Designing a nanobody against Cas4

The binder covers a largely helical surface, with neighbouring loops, on the CRISPR-associated exonuclease Cas4 from Thermofilaceae. It is a 122-residue nanobody, and both chains are numbered sequentially rather than by an antibody scheme. All structures here are predictions, and each mutation's effect is computed from them, not measured.

Target sequence: MSLYSLEELDLLPVVLLKEYAYCPRYAYFQFRVGGEYATPSMLVASELGAPDFEVPDGWEAYRSVYVKSRALGLHGFADAVLKRGGLVRVVEAKALTRVTRRSLFGRARHVLVQAVAYALLAEETLKATADAVIVLGSEGRVEVRVTPALRSYVVSLASSMRRSLASPEPPPRVQSWKCGYCYYRRLCRQLMP

Starting nanobody: QVQLVESGGGLVQAGGSLRLSCAASGLNFRLHDLGWFRQAPGKEREFVAAINPFGETEYADSVKGRFTISRDNSKNTQYLQMNSLKPEDTAVYYCAADRRAGGFLGDDPDYWGQGTQVTVSS

The predicted pose of the binder on its target:
């Protein structure tokens, strides 16, 4: 095994994990074929700063916080981190998206994955415990506890992504109505399912 | 090659119980939403039950309290325990898996089994 493969996959961006949660092949193509081929609207939405939000009494707010974890092999910039003593909570803002608890555990789970991944990274980077994440949308504010099941899911997803990106073969195709908007639609259709 | 295979169907008298199983090959269930649908002759396929990777479940109103969905990721298998069966539960039951969250509630699931017949006699 070459040192190149270990060093190239040492720290992956949390945004890539979010894409992997949404569609494994899309993340594979972003990583393997040409880097940053995300649509401008996806990149803009993910890079928008958090809107103003009420900071709870006793918490301090920090914006655009760099977090990393060698254990998870991930890094990135969280929109905001709230801190109180040994506790942290990550704030993930999706200004162009309406959010509910149902959507975060369903169709928008990739957003929840992003928030929870940042929370796990913040624990290591800031030497703190992440008890919850907060997702802000154009409408709605949802607080989700970082349960052992959520931690396990995100850890497993990160491991699965790392194996997928190291493979010379793309992961299985996952179809949805959104495939009509996919930048890699033609390439994806030409490859085996 | 992804394949989902149901088992455990059959003929049972009203009030009885059956346990359906669905095993996967070519696919690891751990990161998938899992579920069951059913289709009676001459009717549309309808949602029965679902379970996500976090253990949260949903049931159709017609089966709440009688059916229980579960998953065993180590055996790559999901289960549907059906108790207090009624003649109106007679249908072909299909297991399903979806890598995208919420597919069983808004989009078609990615993978389907071939189905197993459940017949409940009076």
């Amino acid at each position: 095994m070459s040192l190149y493969s270990l060093e190239e996959l040492d720290l992956l961006p949390v945004v890539l994990l979010k894409e992997y949660a949404y569609c494994p092949r899309y993340a594979y193509f972003q990583f393997r074929v040409g880097g940053e081929y995300a649509t401008p609207s996806m990149l803009v939405a993910s890079e928008l700063g958090a809107p103003d939000f009420e900071v709870p009494d006793g918490w301090e707010a920090y914006r655009s916080v760099y977090v990393k974890s060698r254990a998870l092999g991930l890094h990135g910039f969280a929109d905001a981190v709230l801190k109180r003593g040994g506790l942290v909570r990550v704030v993930e803002a999706k200004a162009l998206t309406r959010v509910t608890r149902r959507s975060l555990f369903g169709r928008a789970r990739h957003v929840l994955v992003q928030a929870v991944a940042y929370a796990l990274l913040a624990e290591e980077t800031l030497k703190a415990t992440a008890d919850a994440v907060i997702v802000l949308g154009s409408e709605g504010r949802v607080e989700v506890r970082v349960t052992p099941a959520l931690r396990s899911y995100v850890v497993s997803l990160a491991s699965s992504m790392r194996r997928s990106l190291a493979s010379p073969e793309p992961p299985p195709r996952v179809q949805s109505w959104k495939c009509g908007y996919c930048y890699y639609r033609r390439l994806c259709r030409q490859l085996m399912p | 090659q992804v394949q989902l295979v149901e088992s455990g169907g059959g003929l049972v008298q009203a009030g009885g119980s059956l346990r359906l199983s669905c095993a996967a090959s070519g696919l690891n269930f751990r990161l998938h939403d899992l579920g069951w649908f059913r289709q009676a002759p001459g009717k549309e396929r309808e949602f029965v039950a679902a379970i996500n990777p976090f253990g949260e479940t949903e049931y159709a109103d017609s089966v709440k309290g009688r059916f229980t969905i579960s998953r065993d990721n180590s055996k790559n298998t999901q289960y549907l325990q059906m108790n207090s069966l009624k003649p109106e539960d007679t249908a072909v039951y299909y297991c399903a898996a979806d890598r995208r969250a919420g597919g069983f509630l808004g989009d078609d699931p990615d993978y389907w089994g071939q189905g197993t017949q459940v017949t409940v006699s009076s």

What happens with arginine in place of Phe54 and glycine in place of Asp107? In CDR2, Phe54 rests against target Phe105, Arg109, Ala149, Leu150 and Tyr153; in CDR3, Asp107 forms a salt bridge with target Arg107. Predicted affinity falls sharply, and no reliable pose emerges. A positive charge probably suits this mostly hydrophobic patch poorly, though the mutations cannot be separated.

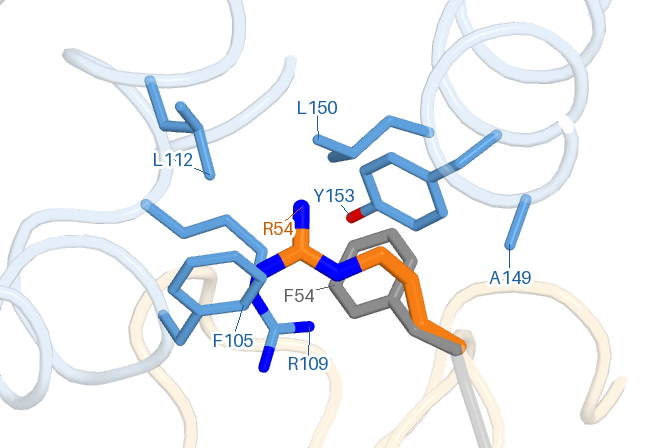
Arginine at 54, overlaid on the earlier pose near target Phe105, Leu150 and Tyr153, with old side chains gray, new ones orange and target residues blue. The close-ups each come from a single predicted structure, whose polar contacts are dashed; the text follows the consensus of the predictions, so the two can differ.

What about asparagine in place of Glu58 and tryptophan in place of Tyr111? Glu58 pairs with target Arg102, while Tyr111 grazes target Pro172. The variant ranks far lower and cannot be placed with confidence. Either the lost charge or the larger ring could be responsible.

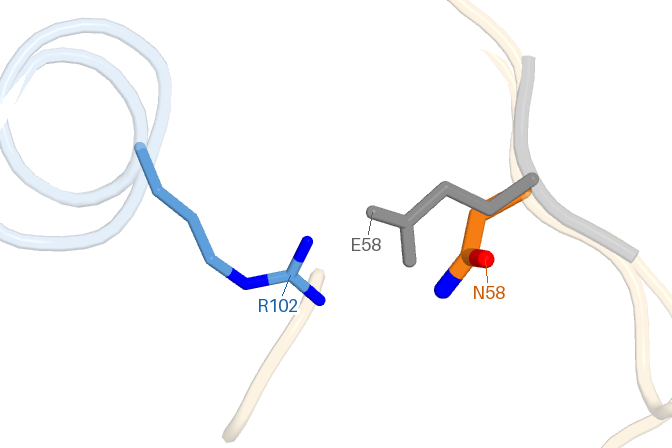
Asparagine replacing Glu58, with target Arg102.

How does valine fare in place of Pro53, which leans on target Tyr153? It is predicted to improve binding, and this variant becomes the current lead. Valine reaches target Arg109 as well as Tyr153. Binder Leu105 and Tyr111 gain hydrogen bonds, while Glu56 loses its salt bridge to target Arg101. Removing proline's constraint may let the loop settle differently.

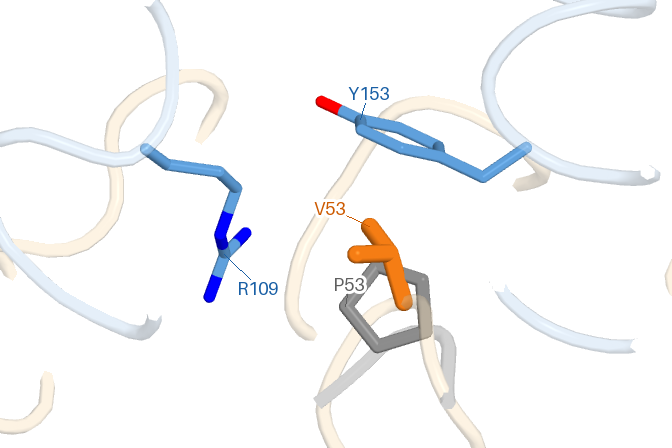
Valine replacing Pro53, with target Arg109 and Tyr153.

What follows from serine in place of Val53 and tryptophan in place of Phe54? Both old residues touch target Arg109 and Tyr153, and Phe54 also meets Phe105 and Leu150. The variant ranks about level with the current lead, which stays. The nanobody adopts a different pose in which neither new residue makes lasting contact, so the tie says little about their fit at the original site.

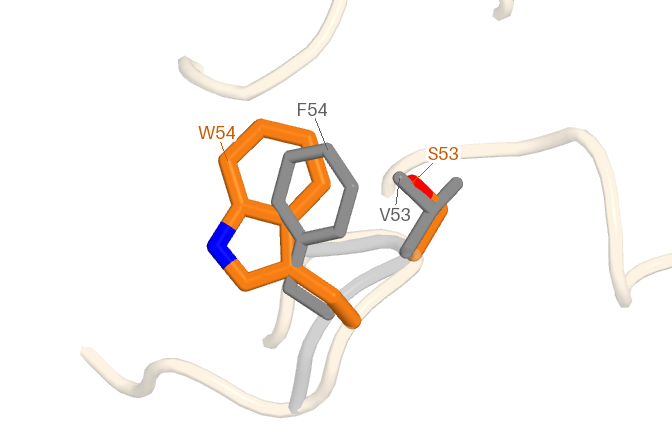
Serine at 53 and tryptophan at 54, with the old binder overlaid on the new pose and no target residue near enough to draw.

What does aspartate do in place of Arg100? This CDR3 arginine lies against target Tyr22 and Val174, hydrogen bonding to Ser176 and the Tyr22 backbone. The mutation is predicted to impair binding severely, leaving no dependable pose. Although this surface is rich in arginines, a short acid probably cannot replace the reach and hydrogen bond donors of Arg100.

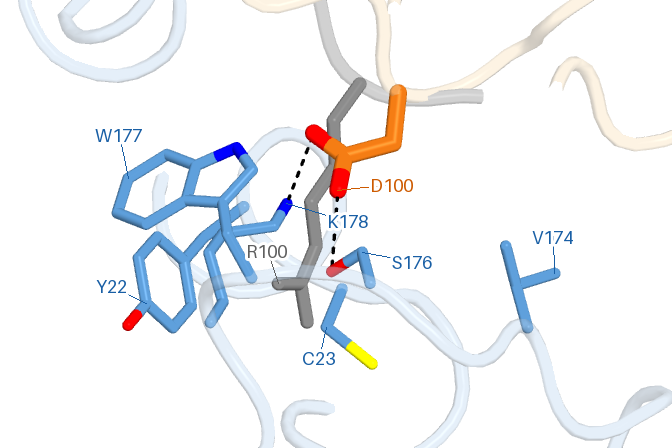
Aspartate replacing Arg100, with target Tyr22, Val174 and Ser176.

And leucine in place of Phe54, with isoleucine in place of Arg100? The first position sits on the patch around target Phe105, the second beside target Tyr22. The pair underperforms heavily in silico. Leucine retains target Phe105, Leu150 and Tyr153, but isoleucine keeps only Val174, and hydrogen bonds from binder Arg99, Leu105 and Tyr111 disappear. Losing the arginine is the likelier cause, given the preceding variant.

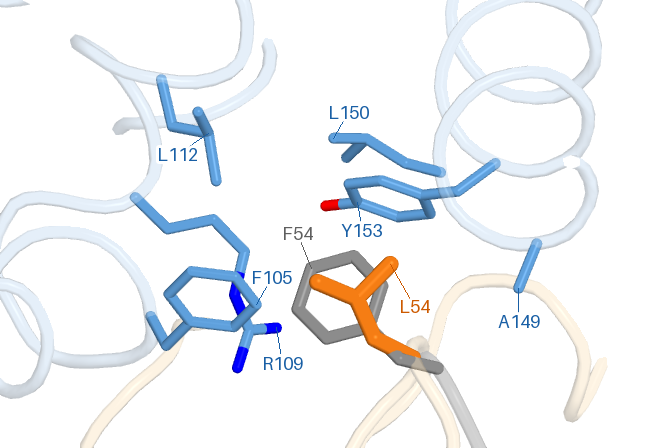
Leucine replacing Phe54, with target Phe105, Leu150 and Tyr153.

What comes of tryptophan in place of Asp33 and glutamate in place of Arg99? Asp33, in CDR1, forms a salt bridge with target Arg109. Arg99 contacts target Pro24 and Val174 and hydrogen bonds to the backbone of Tyr20 and Ala21. Predicted affinity drops steeply, with no convincing pose. Tryptophan cannot pair charges, and glutamate cannot donate to backbone carbonyls, so both may contribute.

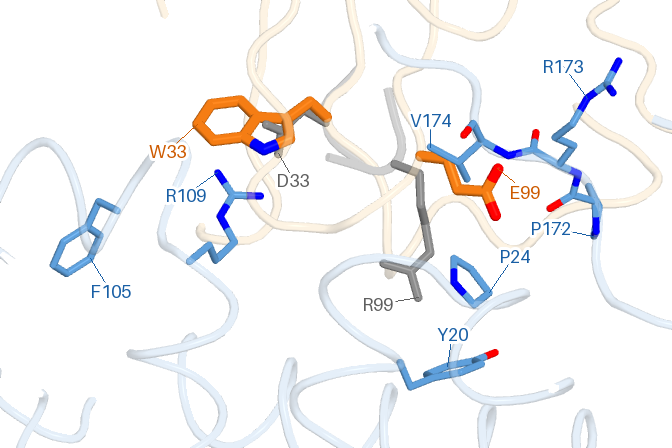
Tryptophan at 33 and glutamate at 99, overlaid on the earlier pose near target Arg109, Tyr20 and Pro24.

How about lysine in place of Leu31 and phenylalanine in place of Leu105? Leu31 sits on target Ser156 and Leu157, and the backbone of Leu105 hydrogen bonds to target Arg107. This variant ranks much lower, and its placement is uncertain. A charge against target Leu157 is plausibly costly, although the added ring may also disturb CDR3.

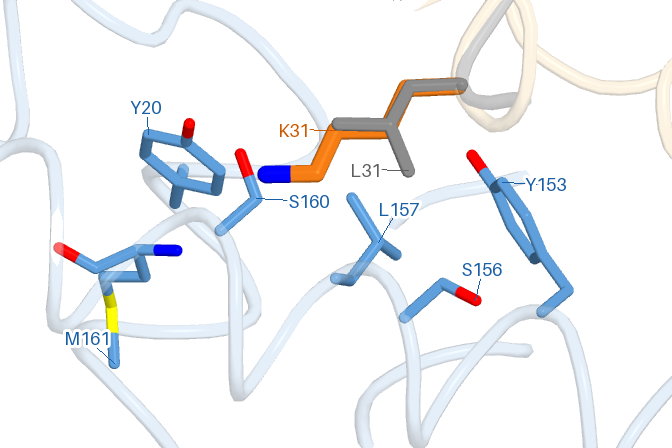
Lysine at 31, overlaid on the earlier pose near target Ser156 and Leu157.

What if the only mutation is proline in place of Leu31, against target Ser156 and Leu157? The predicted loss of affinity is large. The pose shifts, proline finds no stable contact, and binder Arg30 and Arg99 lose hydrogen bonds. Proline likely both reshapes CDR1 and falls short of the target helix.

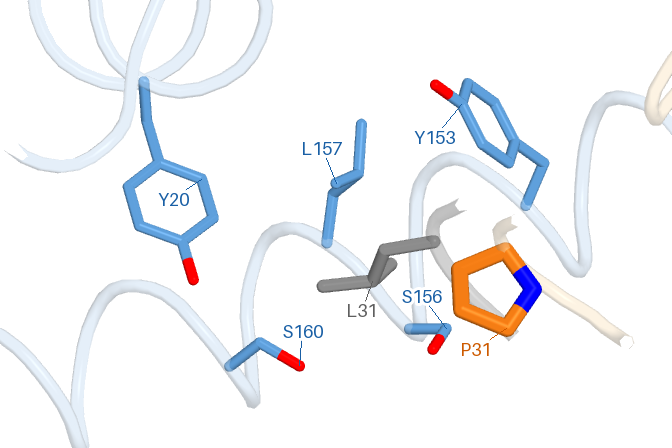
Proline replacing Leu31, with target Tyr153, Ser156 and Leu157.

What results from isoleucine in place of Leu31, tyrosine in place of Arg99 and lysine in place of Ala101? Leu31 meets target Ser156 and Leu157, Arg99 lies by target Tyr20, Ala21, Pro24 and Val174, and Ala101 touches target Gly106. The combination outperforms the current lead in silico and replaces it. Isoleucine adds target Tyr153. Tyrosine keeps the hydrogen bond to the target's Tyr20 backbone and nestles against Ala21, Pro24 and Val174, while lysine only brushes the target. Better hydrophobic packing is a reasonable explanation, but no single mutation can take the credit.

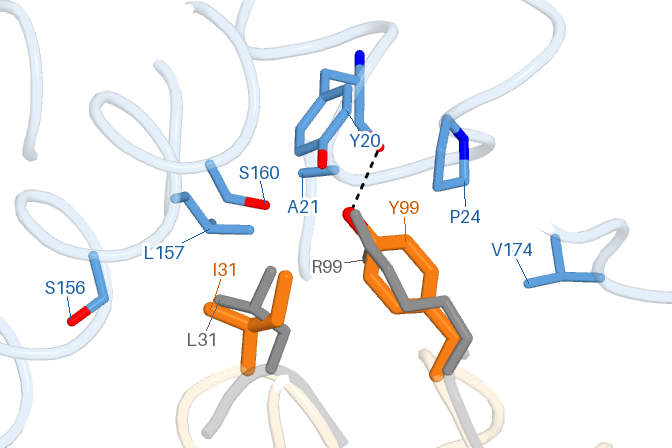
Isoleucine at 31 and tyrosine at 99, with target Tyr20, Pro24, Leu157 and Val174.

What about tyrosine in place of Ile31, glutamine in place of Asn52 and tryptophan in place of Tyr111? Ile31 covers target Tyr153, Ser156 and Leu157, and Asn52 skims target Arg109. Tyr111 rests on target Pro172 and hydrogen bonds to the Arg173 backbone. The variant ranks far lower. Tyr31 adds target Ser160 and a hydrogen bond, but Gln52 and Trp111 hardly engage, and binder Arg100 lets go of target Ser176. Trp111 has accompanied a steep fall before, which makes it a suspect.

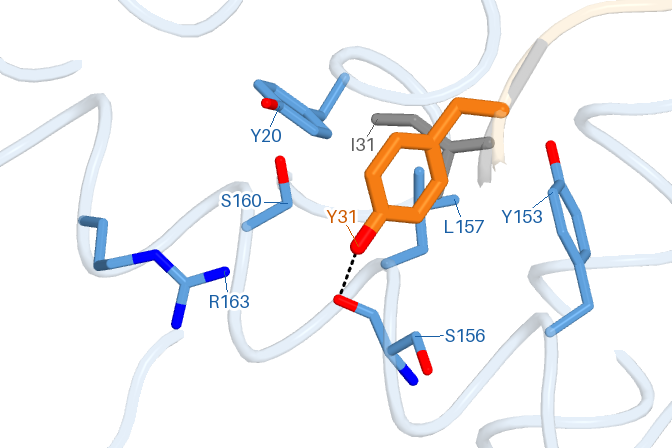
Tyrosine replacing Ile31, with target Tyr153, Ser156, Leu157 and Ser160.

How do isoleucine in place of Phe54 and histidine in place of Tyr111 fare? Phe54 contacts target Phe105, Arg109, Leu150 and Tyr153, and Tyr111 meets target Pro172 and Arg173. Predicted affinity rises, making this the current lead. Isoleucine fits against target Phe105, Ala149 and Leu150, while histidine scarcely reaches Arg173. Binder Glu56 regains target Arg101, Tyr99 reaches target Leu157, and Arg100 gains target Arg109 but loses Ser176. The smaller side chains may let the loops seat better.

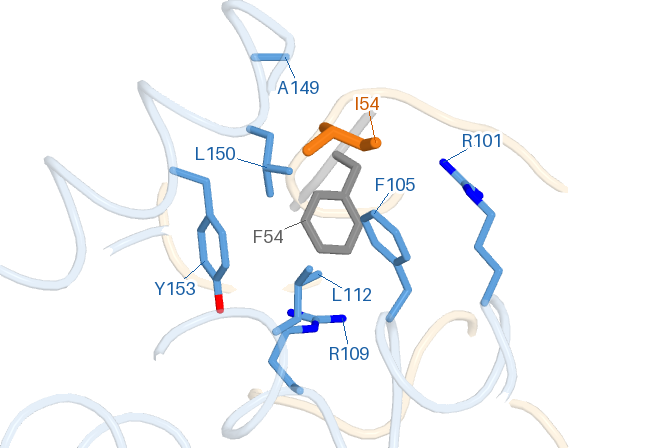
Isoleucine replacing Phe54, with target Phe105, Ala149 and Leu150.

What happens with aspartate in place of Asn52, leucine in place of Arg100 and tyrosine in place of Asp110? Asn52 grazes target Phe105, and Asp110 grazes target Val174 and Gln175. Arg100 now lies against target Tyr22 and Arg109, hydrogen bonding to the backbone of Tyr22 and Arg107. The variant underperforms by a wide margin in silico. Tyr110 spreads over target Arg173 to Gln175, and Asp52 stays marginal. Leucine keeps the packing without the hydrogen bonds, and binder Glu56 loses its salt bridge, suggesting that added packing does not repay these polar losses.

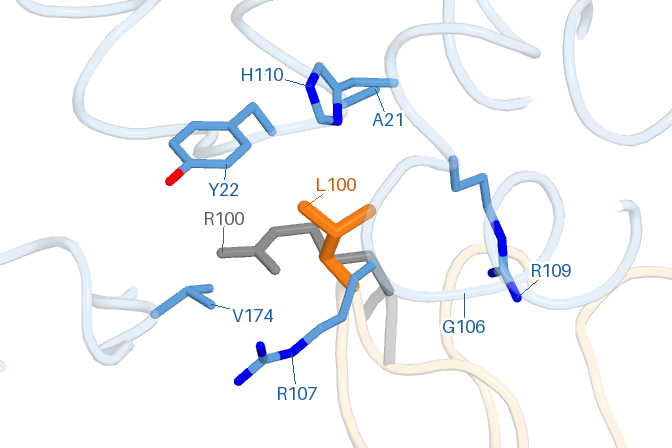
Leucine replacing Arg100, with target Tyr22, Arg107 and Arg109.

And valine in place of Tyr99, with alanine in place of Gly102? Tyr99 links target Tyr20, Ala21, Pro24, Leu157 and Val174, whereas Gly102 lightly touches target Phe105, Gly106 and Arg109. The pair is predicted to impair binding. Alanine meets target Arg102, but valine holds no lasting contact, and binder Arg100 leaves target Tyr22 and Arg109. Valine is probably too short, and replacing glycine may also bend the loop.

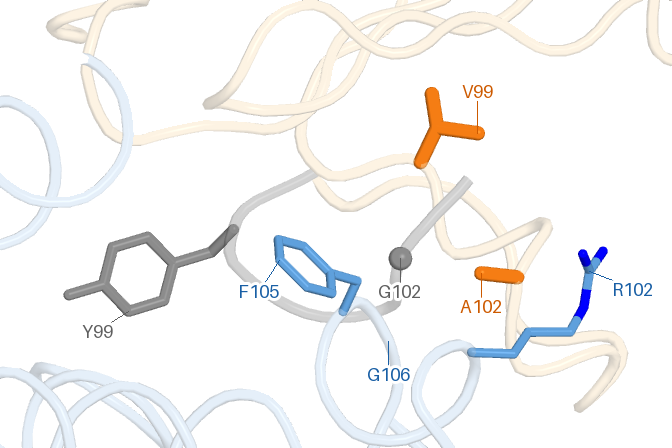
Valine at 99 and alanine at 102, with the old binder overlaid on the new pose near target Arg102, Phe105 and Gly106.

What follows from threonine in place of Gly26, leucine in place of Ile31 and glutamine in place of Asp107? Gly26 skims target Pro172, Ile31 covers target Tyr153, Ser156 and Leu157, and Asp107 pairs with target Arg107. Predicted affinity is essentially unchanged, and the current lead stands. Leucine gives up Tyr153, and neither threonine nor glutamine holds onto the target. The Asp107 salt bridge therefore seems dispensable here.

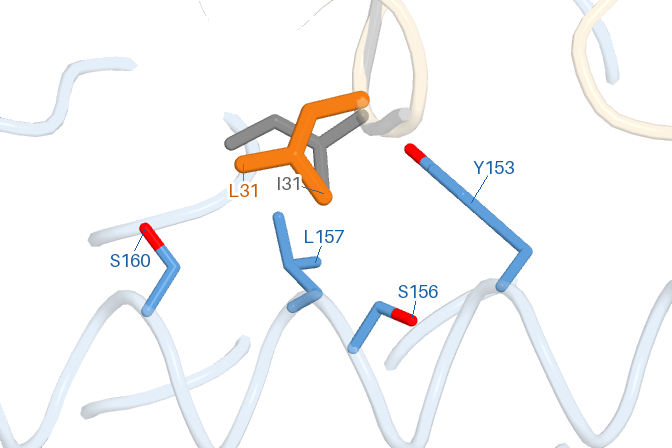
Leucine replacing Ile31, with target Tyr153, Ser156 and Leu157.

What does valine do in place of both Ile31 and Asp33? These contact the helix around target Leu157 and the charge of target Arg109, respectively. The variant ranks far lower, without a trustworthy pose. The lost salt bridge is a likely cause, though shortening residue 31 may add to it.

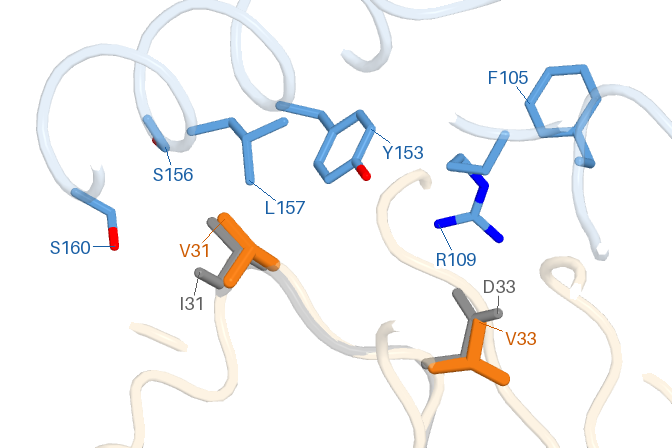
Valines at 31 and 33, overlaid on the earlier pose near target Arg109, Tyr153 and Leu157.

How about phenylalanine in place of Asp33 and threonine in place of Arg100? Both old residues engage target Arg109, and Arg100 also holds target Tyr22 and Arg107. Predicted affinity plunges. In a shifted pose, phenylalanine lies against target Phe105 and Arg109, and threonine touches only Val174. Nonpolar contact apparently cannot stand in for the salt bridge and hydrogen bonds removed together.

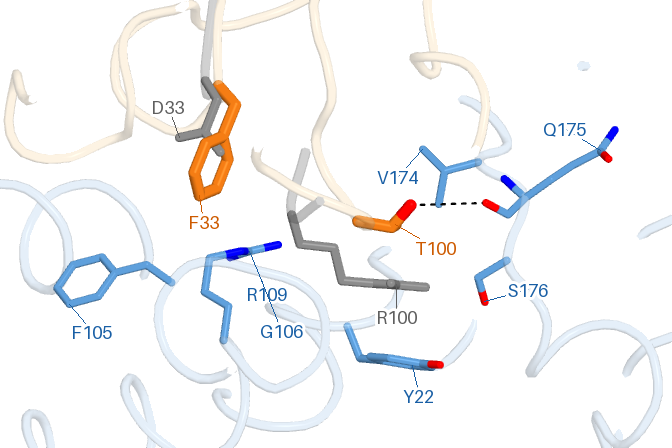
Phenylalanine at 33 and threonine at 100, with target Tyr22, Phe105, Arg109 and Val174.

The best design overall carries forward Ile31, Val53, Ile54, Tyr99, Lys101 and His111. It ranks far above the start, with a confidently predicted interface.

Final nanobody: QVQLVESGGGLVQAGGSLRLSCAASGLNFRIHDLGWFRQAPGKEREFVAAINVIGETEYADSVKGRFTISRDNSKNTQYLQMNSLKPEDTAVYYCAADYRKGGFLGDDPDHWGQGTQVTVSS

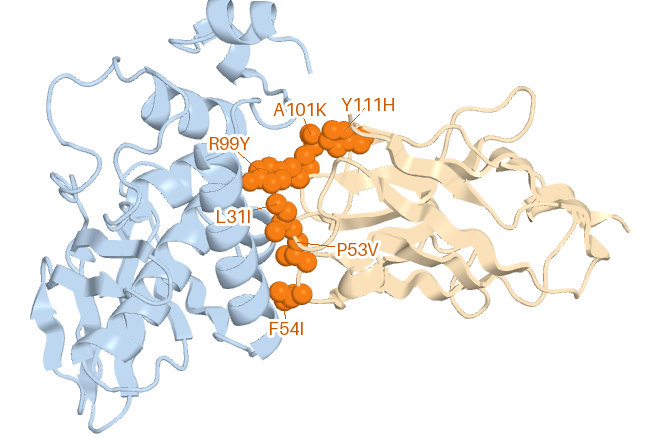
The final complex, with the target pale blue, the binder pale orange and side chains that differ from the start as orange spheres.

The predictions favor medium-sized hydrophobic side chains against the target's helices: isoleucine or leucine at binder position 31 on target Leu157, valine at 53 on target Tyr153, and isoleucine at 54 on target Phe105, Ala149 and Leu150. At 99 they favor tyrosine, which spans target Pro24, Leu157 and Val174 while hydrogen bonding to the Tyr20 backbone.

They also favor keeping binder Arg100 beside target Tyr22 and binder Asp33 opposite target Arg109. Every variant replacing either ranks far lower, although Asp33 is never changed alone. Binder Glu56 supplies a further salt bridge, to target Arg101, while Asp107 appears optional. The clearest things to avoid are proline at 31 and aspartate at 100. Positive charge at 31 or 54, glutamate or valine at 99 and tryptophan at 111 also look unfavorable, though only on the evidence of combined mutations.